# A minibinder against the sulfurtransferase GlpE

The starting design is an 87-residue minibinder that rests its third and fourth helices against the thiosulfate sulfurtransferase GlpE from the Bacteroidota/Chlorobiota group. All structures and outcomes here come from computation, and none has been measured in an experiment.

Target: MKKSPVHCRNFITVFKRKRIYTSFMILNSLYLIFIFSGCDYFFPPLSGENLPVEEASNFILKNRDNKDVVLLDIRTKREFDSVKIEGSVNLDFTMPDFPEMVSKLDKEKRYIIIDQNGIKGAMAAELLKEERFTKVHFISGGIESWIKNNLPVQK

Starting design: MAREVLRRFDEGDDFEAGRRFLERLERDDDEDLRRLAAAARKQLDAIEREIKKTDGEGRRDLRENARDIIMFGMHLYQRRAKRRAAQ

Modelled complex:
Amino acid sequence: MKKSPVHCRNFITVFKRKRIYTSFMILNSLYLIFIFSGCDYFFPPLSGENLPVEEASNFILKNRDNKDVVLLDIRTKREFDSVKIEGSVNLDFTMPDFPEMVSKLDKEKRYIIIDQNGIKGAMAAELLKEERFTKVHFISGGIESWIKNNLPVQK
Amino acid sequence: MAREVLRRFDEGDDFEAGRRFLERLERDDDEDLRRLAAAARKQLDAIEREIKKTDGEGRRDLRENARDIIMFGMHLYQRRAKRRAAQ
Repeated sequence: MKKSPVHCRNFITVFKRKRIYTSFMILNSLYLIFIFSGCDYFFPPLSGENLPVEEASNFILKNRDNKDVVLLDIRTKREFDSVKIEGSVNLDFTMPDFPEMVSKLDKEKRYIIIDQNGIKGAMAAELLKEERFTKVHFISGGIESWIKNNLPVQK
Repeated sequence: MAREVLRRFDEGDDFEAGRRFLERLERDDDEDLRRLAAAARKQLDAIEREIKKTDGEGRRDLRENARDIIMFGMHLYQRRAKRRAAQ
């Protein structure tokens, strides 16, 4: 079964059904606390910009159907075509128009940057932050760490 | 000037030429360019230190990352020149 926005909406929808709202003022307060706590794993707090590969893989797998999460692979097209993380899109860091293409990306989305070993990922993350992106991450150790940890790739 | 920096790096791992190029960008009057150039220079310096302790494929990978950092600086400069011309 594919992951969907159902987890957060289901929590809200299930509890919205036929509850007596006037008698739940106090319960609504506790309910909102529970919803925010329960929704943390739908909007998981990531540890920072530089994501350990295990944290990144867990987040990516849970969000594979989430159109507001972009896996941005900044390796060359040749490297990307050879092996990639499923669902990633390629924007080659070495192309002359890379900074311009970054400025055209949707700044409201979350970006998880994938490079070979994490070094260029850190630089790309700085560019995105300078362009006012606020949800920017890169995979520590890049795709090399991903592969070394036996995580799934697409060829 | 910038193409010459990349050529020197390609031909002889001239980290100093790359560093000097980025340091010139660190003195630009555009704040965003200065910050990104400083970050790039710090990464280039870190790679230079690490490459001295690294052999084999790891050394080749570090060299390629250093080249790409220099190229990133070149692209930042070109982007700034375009924005300045559009003003």

Binder helix 3 lies along the target helix carrying Met123, Glu126, Leu127 and Glu130. Helix 4 runs from the target's Asn117 and Lys120, past the loop from Phe93 to Pro96, to Pro99. Below, residues numbered 93 or higher are the target's, and the rest are the binder's. Each mutant is built on and compared with the current lead, initially the starting design.

## Helix 3 and the middle of helix 4

The first mutant combines R35Y, A39V and A40I. Arg35 forms a salt bridge with Glu130, and both alanines sit against Met123. Predicted binding deteriorates sharply, and no reliable pose emerges. The lost charge pair or crowding by branched side chains could be responsible.

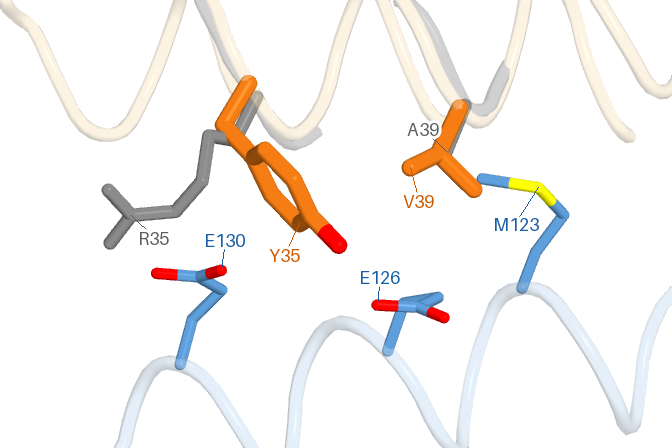
R35Y and A39V are laid onto the earlier pose near Met123, Glu126 and Glu130, with old side chains gray, new ones orange and target residues blue. Here and below, any dashes link polar atoms that lie close in one sampled model; the text counts only contacts that most of the models share.

D32S, D68R and F72M come together. Asp32 lies near the like-charged Glu130, Asp68 pairs with Lys120 beside Phe93 and Thr94, and Phe72 nestles among Phe93, Phe98, Met123 and Leu127. Engineered into the current lead, these swaps greatly loosen modelled binding. Arginine facing Lys120 may create repulsion, though its share cannot be separated from the others.

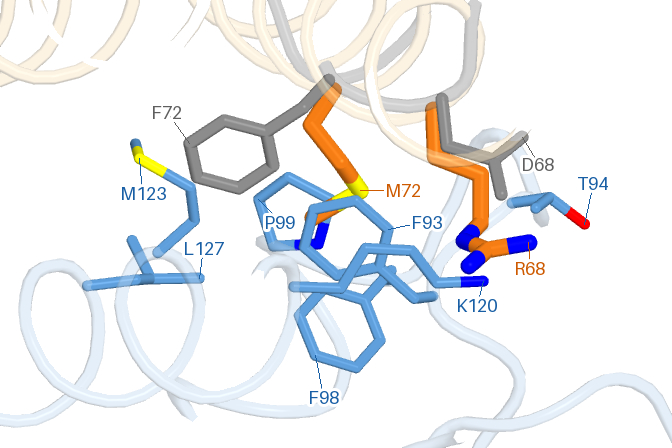
D68R and F72M are overlaid on the earlier pose near Phe93, Lys120, Met123 and Leu127.

L36Y replaces a leucine that rests on Glu126, Leu127 and Glu130. Swapping it in is expected to leave a much weaker binder. The mutant cannot be placed with confidence, perhaps because tyrosine is too long to fit between the helices.

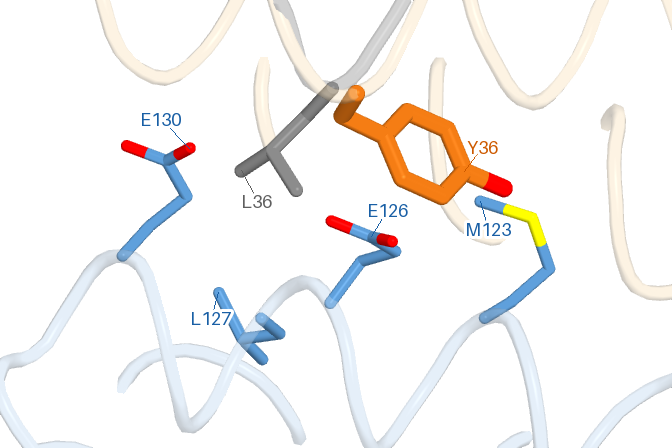
L36Y is overlaid on the earlier pose beside Glu126, Leu127 and Glu130.

## The hydrophobic patch and its rim

F72Y adds a hydroxyl to the ring lying among Phe93, Phe98, Met123 and Leu127. Its predicted affinity trails that of the current lead. The pose is uncertain, but burying a hydroxyl without a hydrogen-bond partner is a plausible cost.

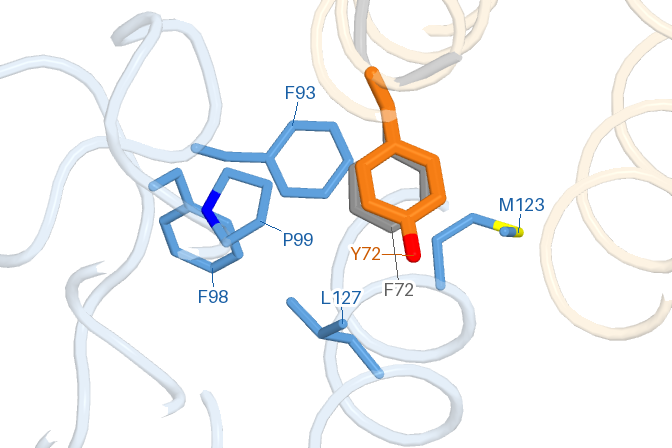
F72Y is overlaid on the earlier pose among Phe93, Phe98, Met123 and Leu127.

M71F changes the neighbouring methionine, which leans on Thr94. Computed recognition of the target is far poorer than in the current lead. A rigid ring may be unable to follow the loop as a flexible chain can.

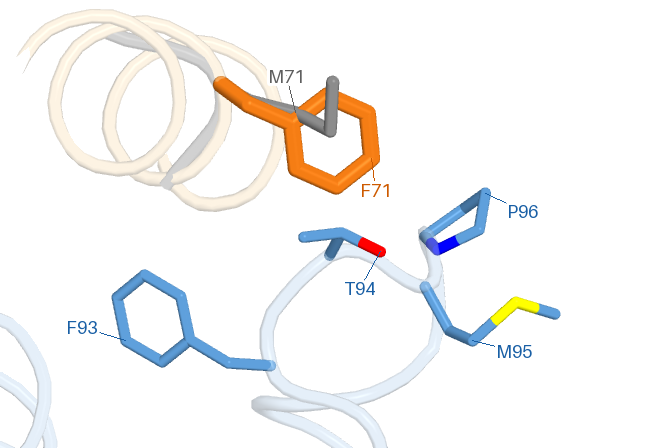
M71F is overlaid on the earlier pose beside Phe93, Thr94, Met95 and Pro96.

F72W puts a larger aromatic into the patch that Phe72 occupies. Taken alone, it may well bind as tightly as the current lead, according to the prediction, and it is not carried forward. Trp72 keeps Phe93, Phe98 and Leu127 and trades Met123 for Pro99, while Asn65 loses its packing with Ile119 and Met71 with Thr94. Gains and losses seem to cancel.

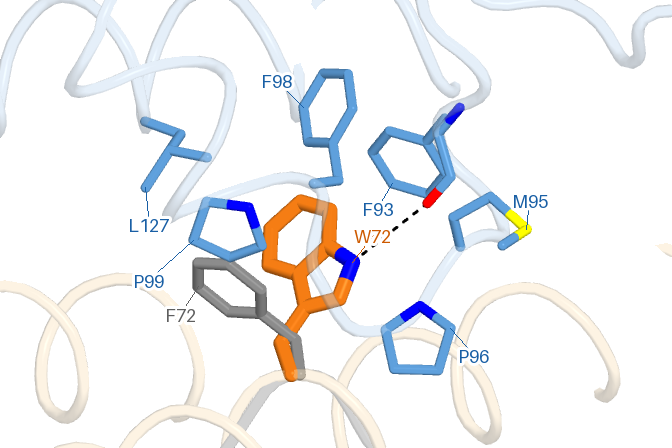
F72W is shown near Phe93, Phe98, Pro99 and Leu127, with the old binder laid onto the new pose.

F72E exchanges the same nonpolar ring for a carboxylate. For this mutant, predicted binding deteriorates. No dependable pose results, and stripping water from a charge among hydrophobic side chains is probably costly.

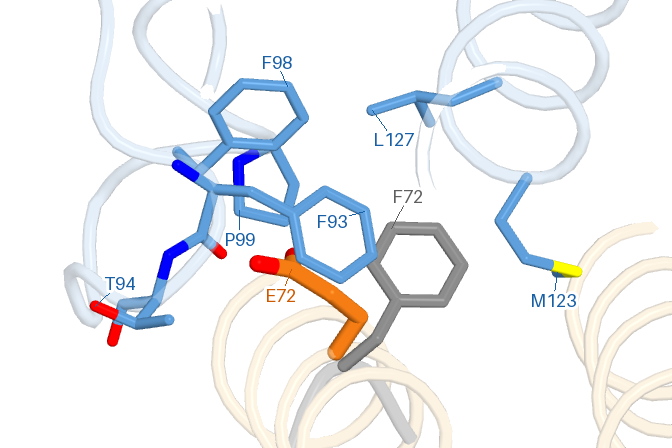
F72E is overlaid on the earlier pose among Phe93, Phe98, Met123 and Leu127.

## Along both binder helices

R35W, A40K and D68N alter the residues that meet Glu130, Met123 and Lys120, respectively. Built into the current lead, they loosen computed binding. The new contacts are uncertain, but two salt bridges lose their binder charge, and lysine may fit poorly against Met123.

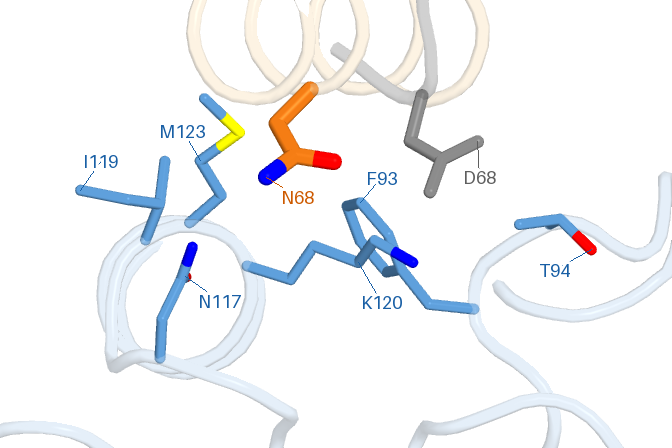
D68N is shown with Phe93, Thr94, Asn117 and Lys120.

The next mutant carries A40S, I47F and Q78F. Ala40 sits on Met123, while Ile47 only grazes Ile119 and Gln78 only brushes Pro96. These swaps are expected to leave a weaker binder. With no trustworthy pose, the contacts do not explain the loss.

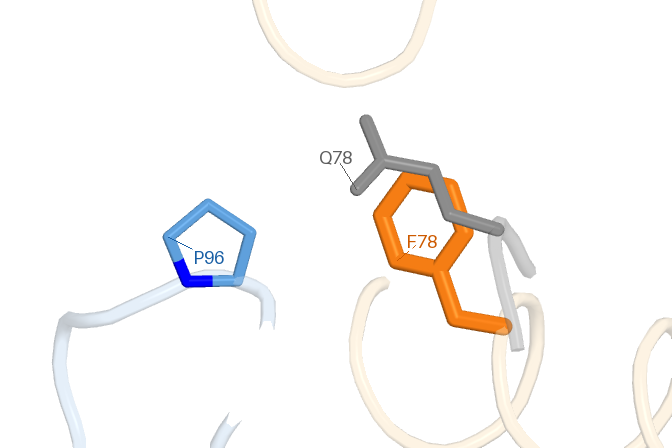
Q78F is shown beside Pro96.

D68R, M71F and R83A change the partner of Lys120, the methionine on Thr94 and an arginine with no consistent target contact. Predicted affinity falls far behind that of the current lead. M71F is damaging by itself and could account for this, although the charge reversal may contribute.

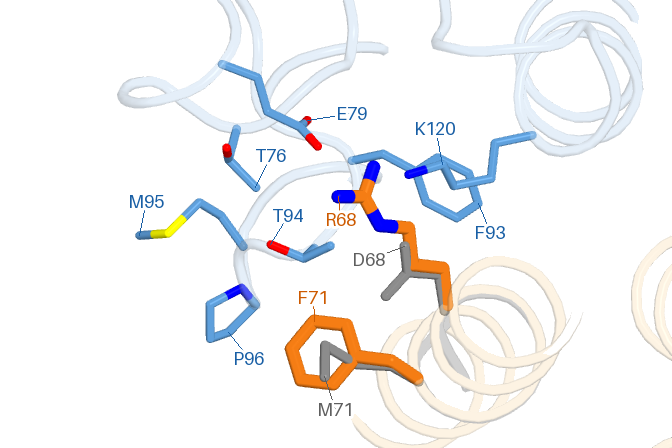
D68R and M71F are overlaid on the earlier pose near Phe93, Thr94 and Lys120.

R35L, A40L and M71Y replace side chains touching Glu130, Met123 and Thr94, respectively. Modelled recognition is much poorer than in the current lead. This fits the idea that rings suit position 71 badly, but the missing salt bridge and added bulk at position 40 are also candidates.

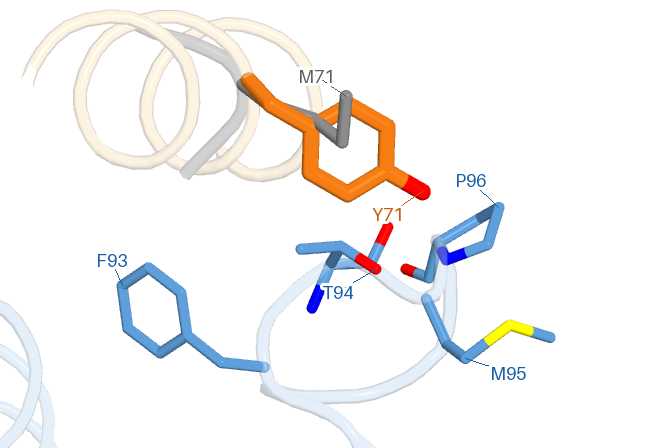
M71Y is overlaid on the earlier pose beside Phe93, Thr94, Met95 and Pro96.

## Helix 4 near Pro96 and Pro99

L76P changes a leucine in light contact with Pro99 and Leu127. Taken alone, it may well bind far less tightly than the current lead, going by the prediction. Proline lacks the backbone NH that a helix needs, so it probably distorts helix 4 and displaces neighbouring contacts.

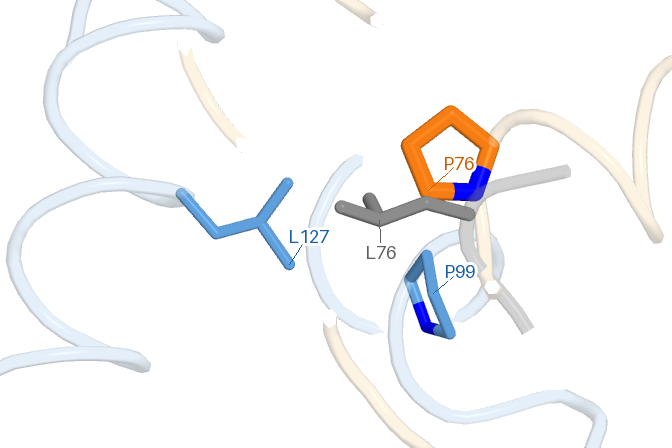
L76P is overlaid on the earlier pose near Pro99 and Leu127.

H75Q replaces a histidine that lies against Thr94, Met95, Pro96 and Pro99 and hydrogen-bonds to the Met95 backbone. Predicted binding improves greatly, and this mutant becomes the current lead. Gln75 hydrogen-bonds to the backbone of Phe93, Thr94 and Met95 while staying against both prolines, and Arg35 gains packing with Glu130. Glutamine's flexible amide can both donate and accept hydrogen bonds, which likely matches the exposed loop backbone better than a rigid imidazole does.

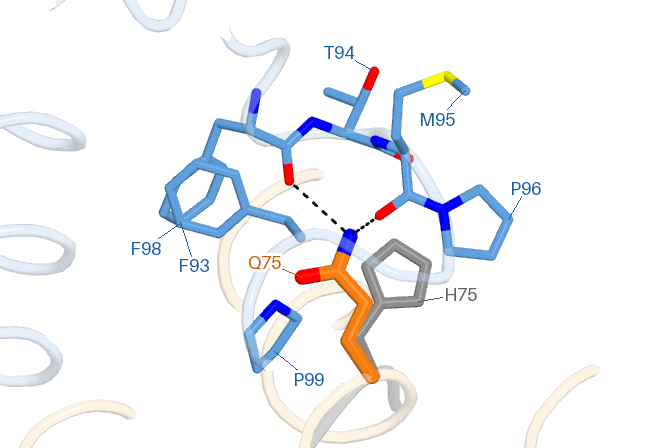
H75Q is shown with Phe93, Thr94, Met95, Pro96 and Pro99.

## From Asn117 to Glu131

With Gln75 in place, the next mutant adds A39N, N65F and F72M. Ala39 now only skims Met123, Asn65 hydrogen-bonds to Asn117 and rests on Ile119, and Phe72 contacts Phe93, Met123 and Leu127. Together the swaps severely loosen modelled binding, leaving no reliable pose. Losing the hydrogen bond, the ring at position 72 or both could explain it.

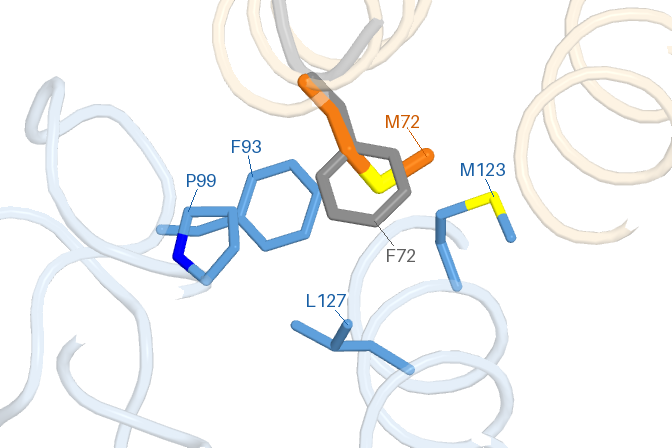
F72M is overlaid on the earlier pose near Phe93, Pro99, Met123 and Leu127.

D32R, Q43R and N65D each change a charge. Asp32 sits near Glu130, Gln43 lightly touches Ile119 and Ala122, and Asn65 meets Asn117 and Ile119. Swapping them in is expected to give a stronger binder, and all three join the current lead. Arg43 lies on Ala122 and Met123 and forms a salt bridge with Glu126. Asp65 keeps the asparagine's contacts and adds a salt bridge with Lys120, while Arg32 just reaches Glu130 and Glu131. Elsewhere, Ala39 settles on Met123, Asp68 settles on Thr94, and Arg79 replaces Arg83 as the partner of Glu100. Better charge matching is the likely reason, though no single swap can be credited.

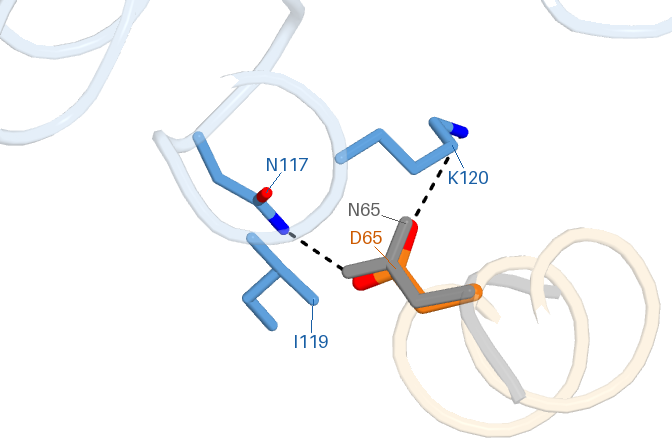
N65D is shown with Asn117, Ile119 and Lys120.

L36I, A40L and D65L follow. Leu36 contacts Glu126, Leu127 and Glu130, Ala40 grazes Met123, and Asp65 engages Asn117, Ile119 and Lys120. Computed affinity trails that of the current lead by a wide margin. Leucine at position 65 can form neither polar interaction, and the other swaps may disturb the fit of helix 3.

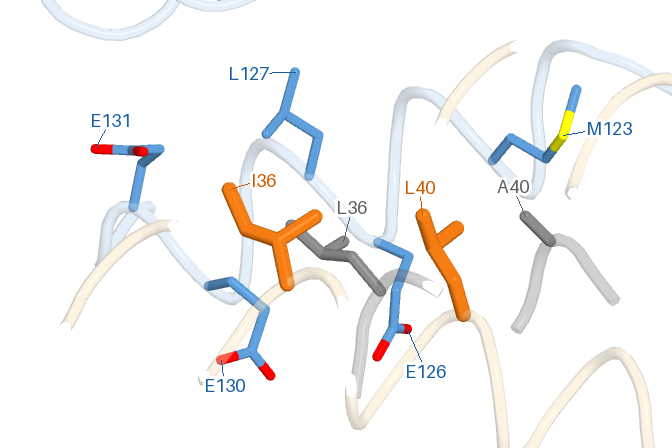
L36I and A40L are shown near Met123, Glu126, Leu127 and Glu130.

## The edge beside Pro96

Q78R changes a glutamine that has no lasting target contact in the current lead. Predicted recognition is about equal, and the swap is not kept. Arg78 only brushes Pro96, probably too peripheral a contact to matter.

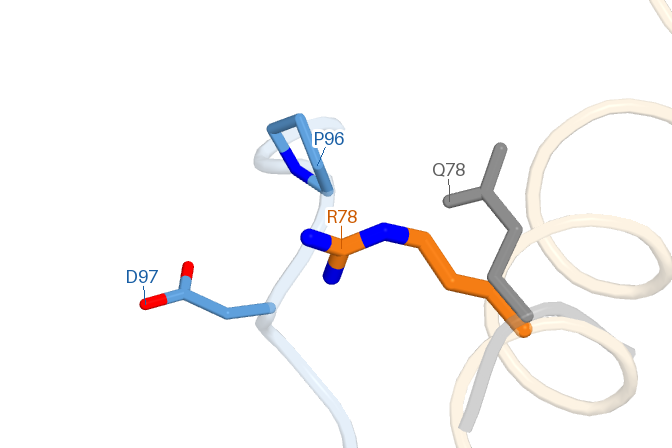
Q78R is shown near Pro96 and Asp97.

## What GlpE wants from a binder

The best design carries D32R, Q43R, N65D and H75Q. Its interface is modelled with confidence, and it is predicted to bind far better than the starting design.

Final design: MAREVLRRFDEGDDFEAGRRFLERLERDDDERLRRLAAAARKRLDAIEREIKKTDGEGRRDLREDARDIIMFGMQLYQRRAKRRAAQ

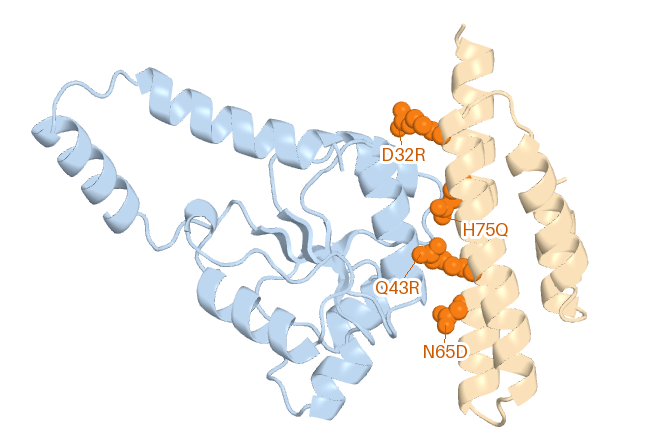
The whole final complex is shown with the target pale blue, the binder pale orange and side chains that differ from the start as orange spheres.

The predictions favor a hydrophobic centre, with Leu36, Ile69 and Phe72 covering the target's Phe93, Met123 and Leu127. Tryptophan is tolerated at position 72. Along the target loop, they favor methionine at 71 and especially glutamine at 75, which hydrogen-bonds to the backbone. Around the centre they favor complementary charges: Asp65 and Asp68 for Lys120, and Arg35, Arg43 and Arg79 for the target's glutamates.

Single swaps argue against tyrosine at 36, phenylalanine at 71, tyrosine or glutamate at 72, and proline at 76. Enlarging Ala39 or Ala40, or replacing the charged residues at 35, 65 or 68, also looks unfavorable, although that evidence comes only from combined swaps.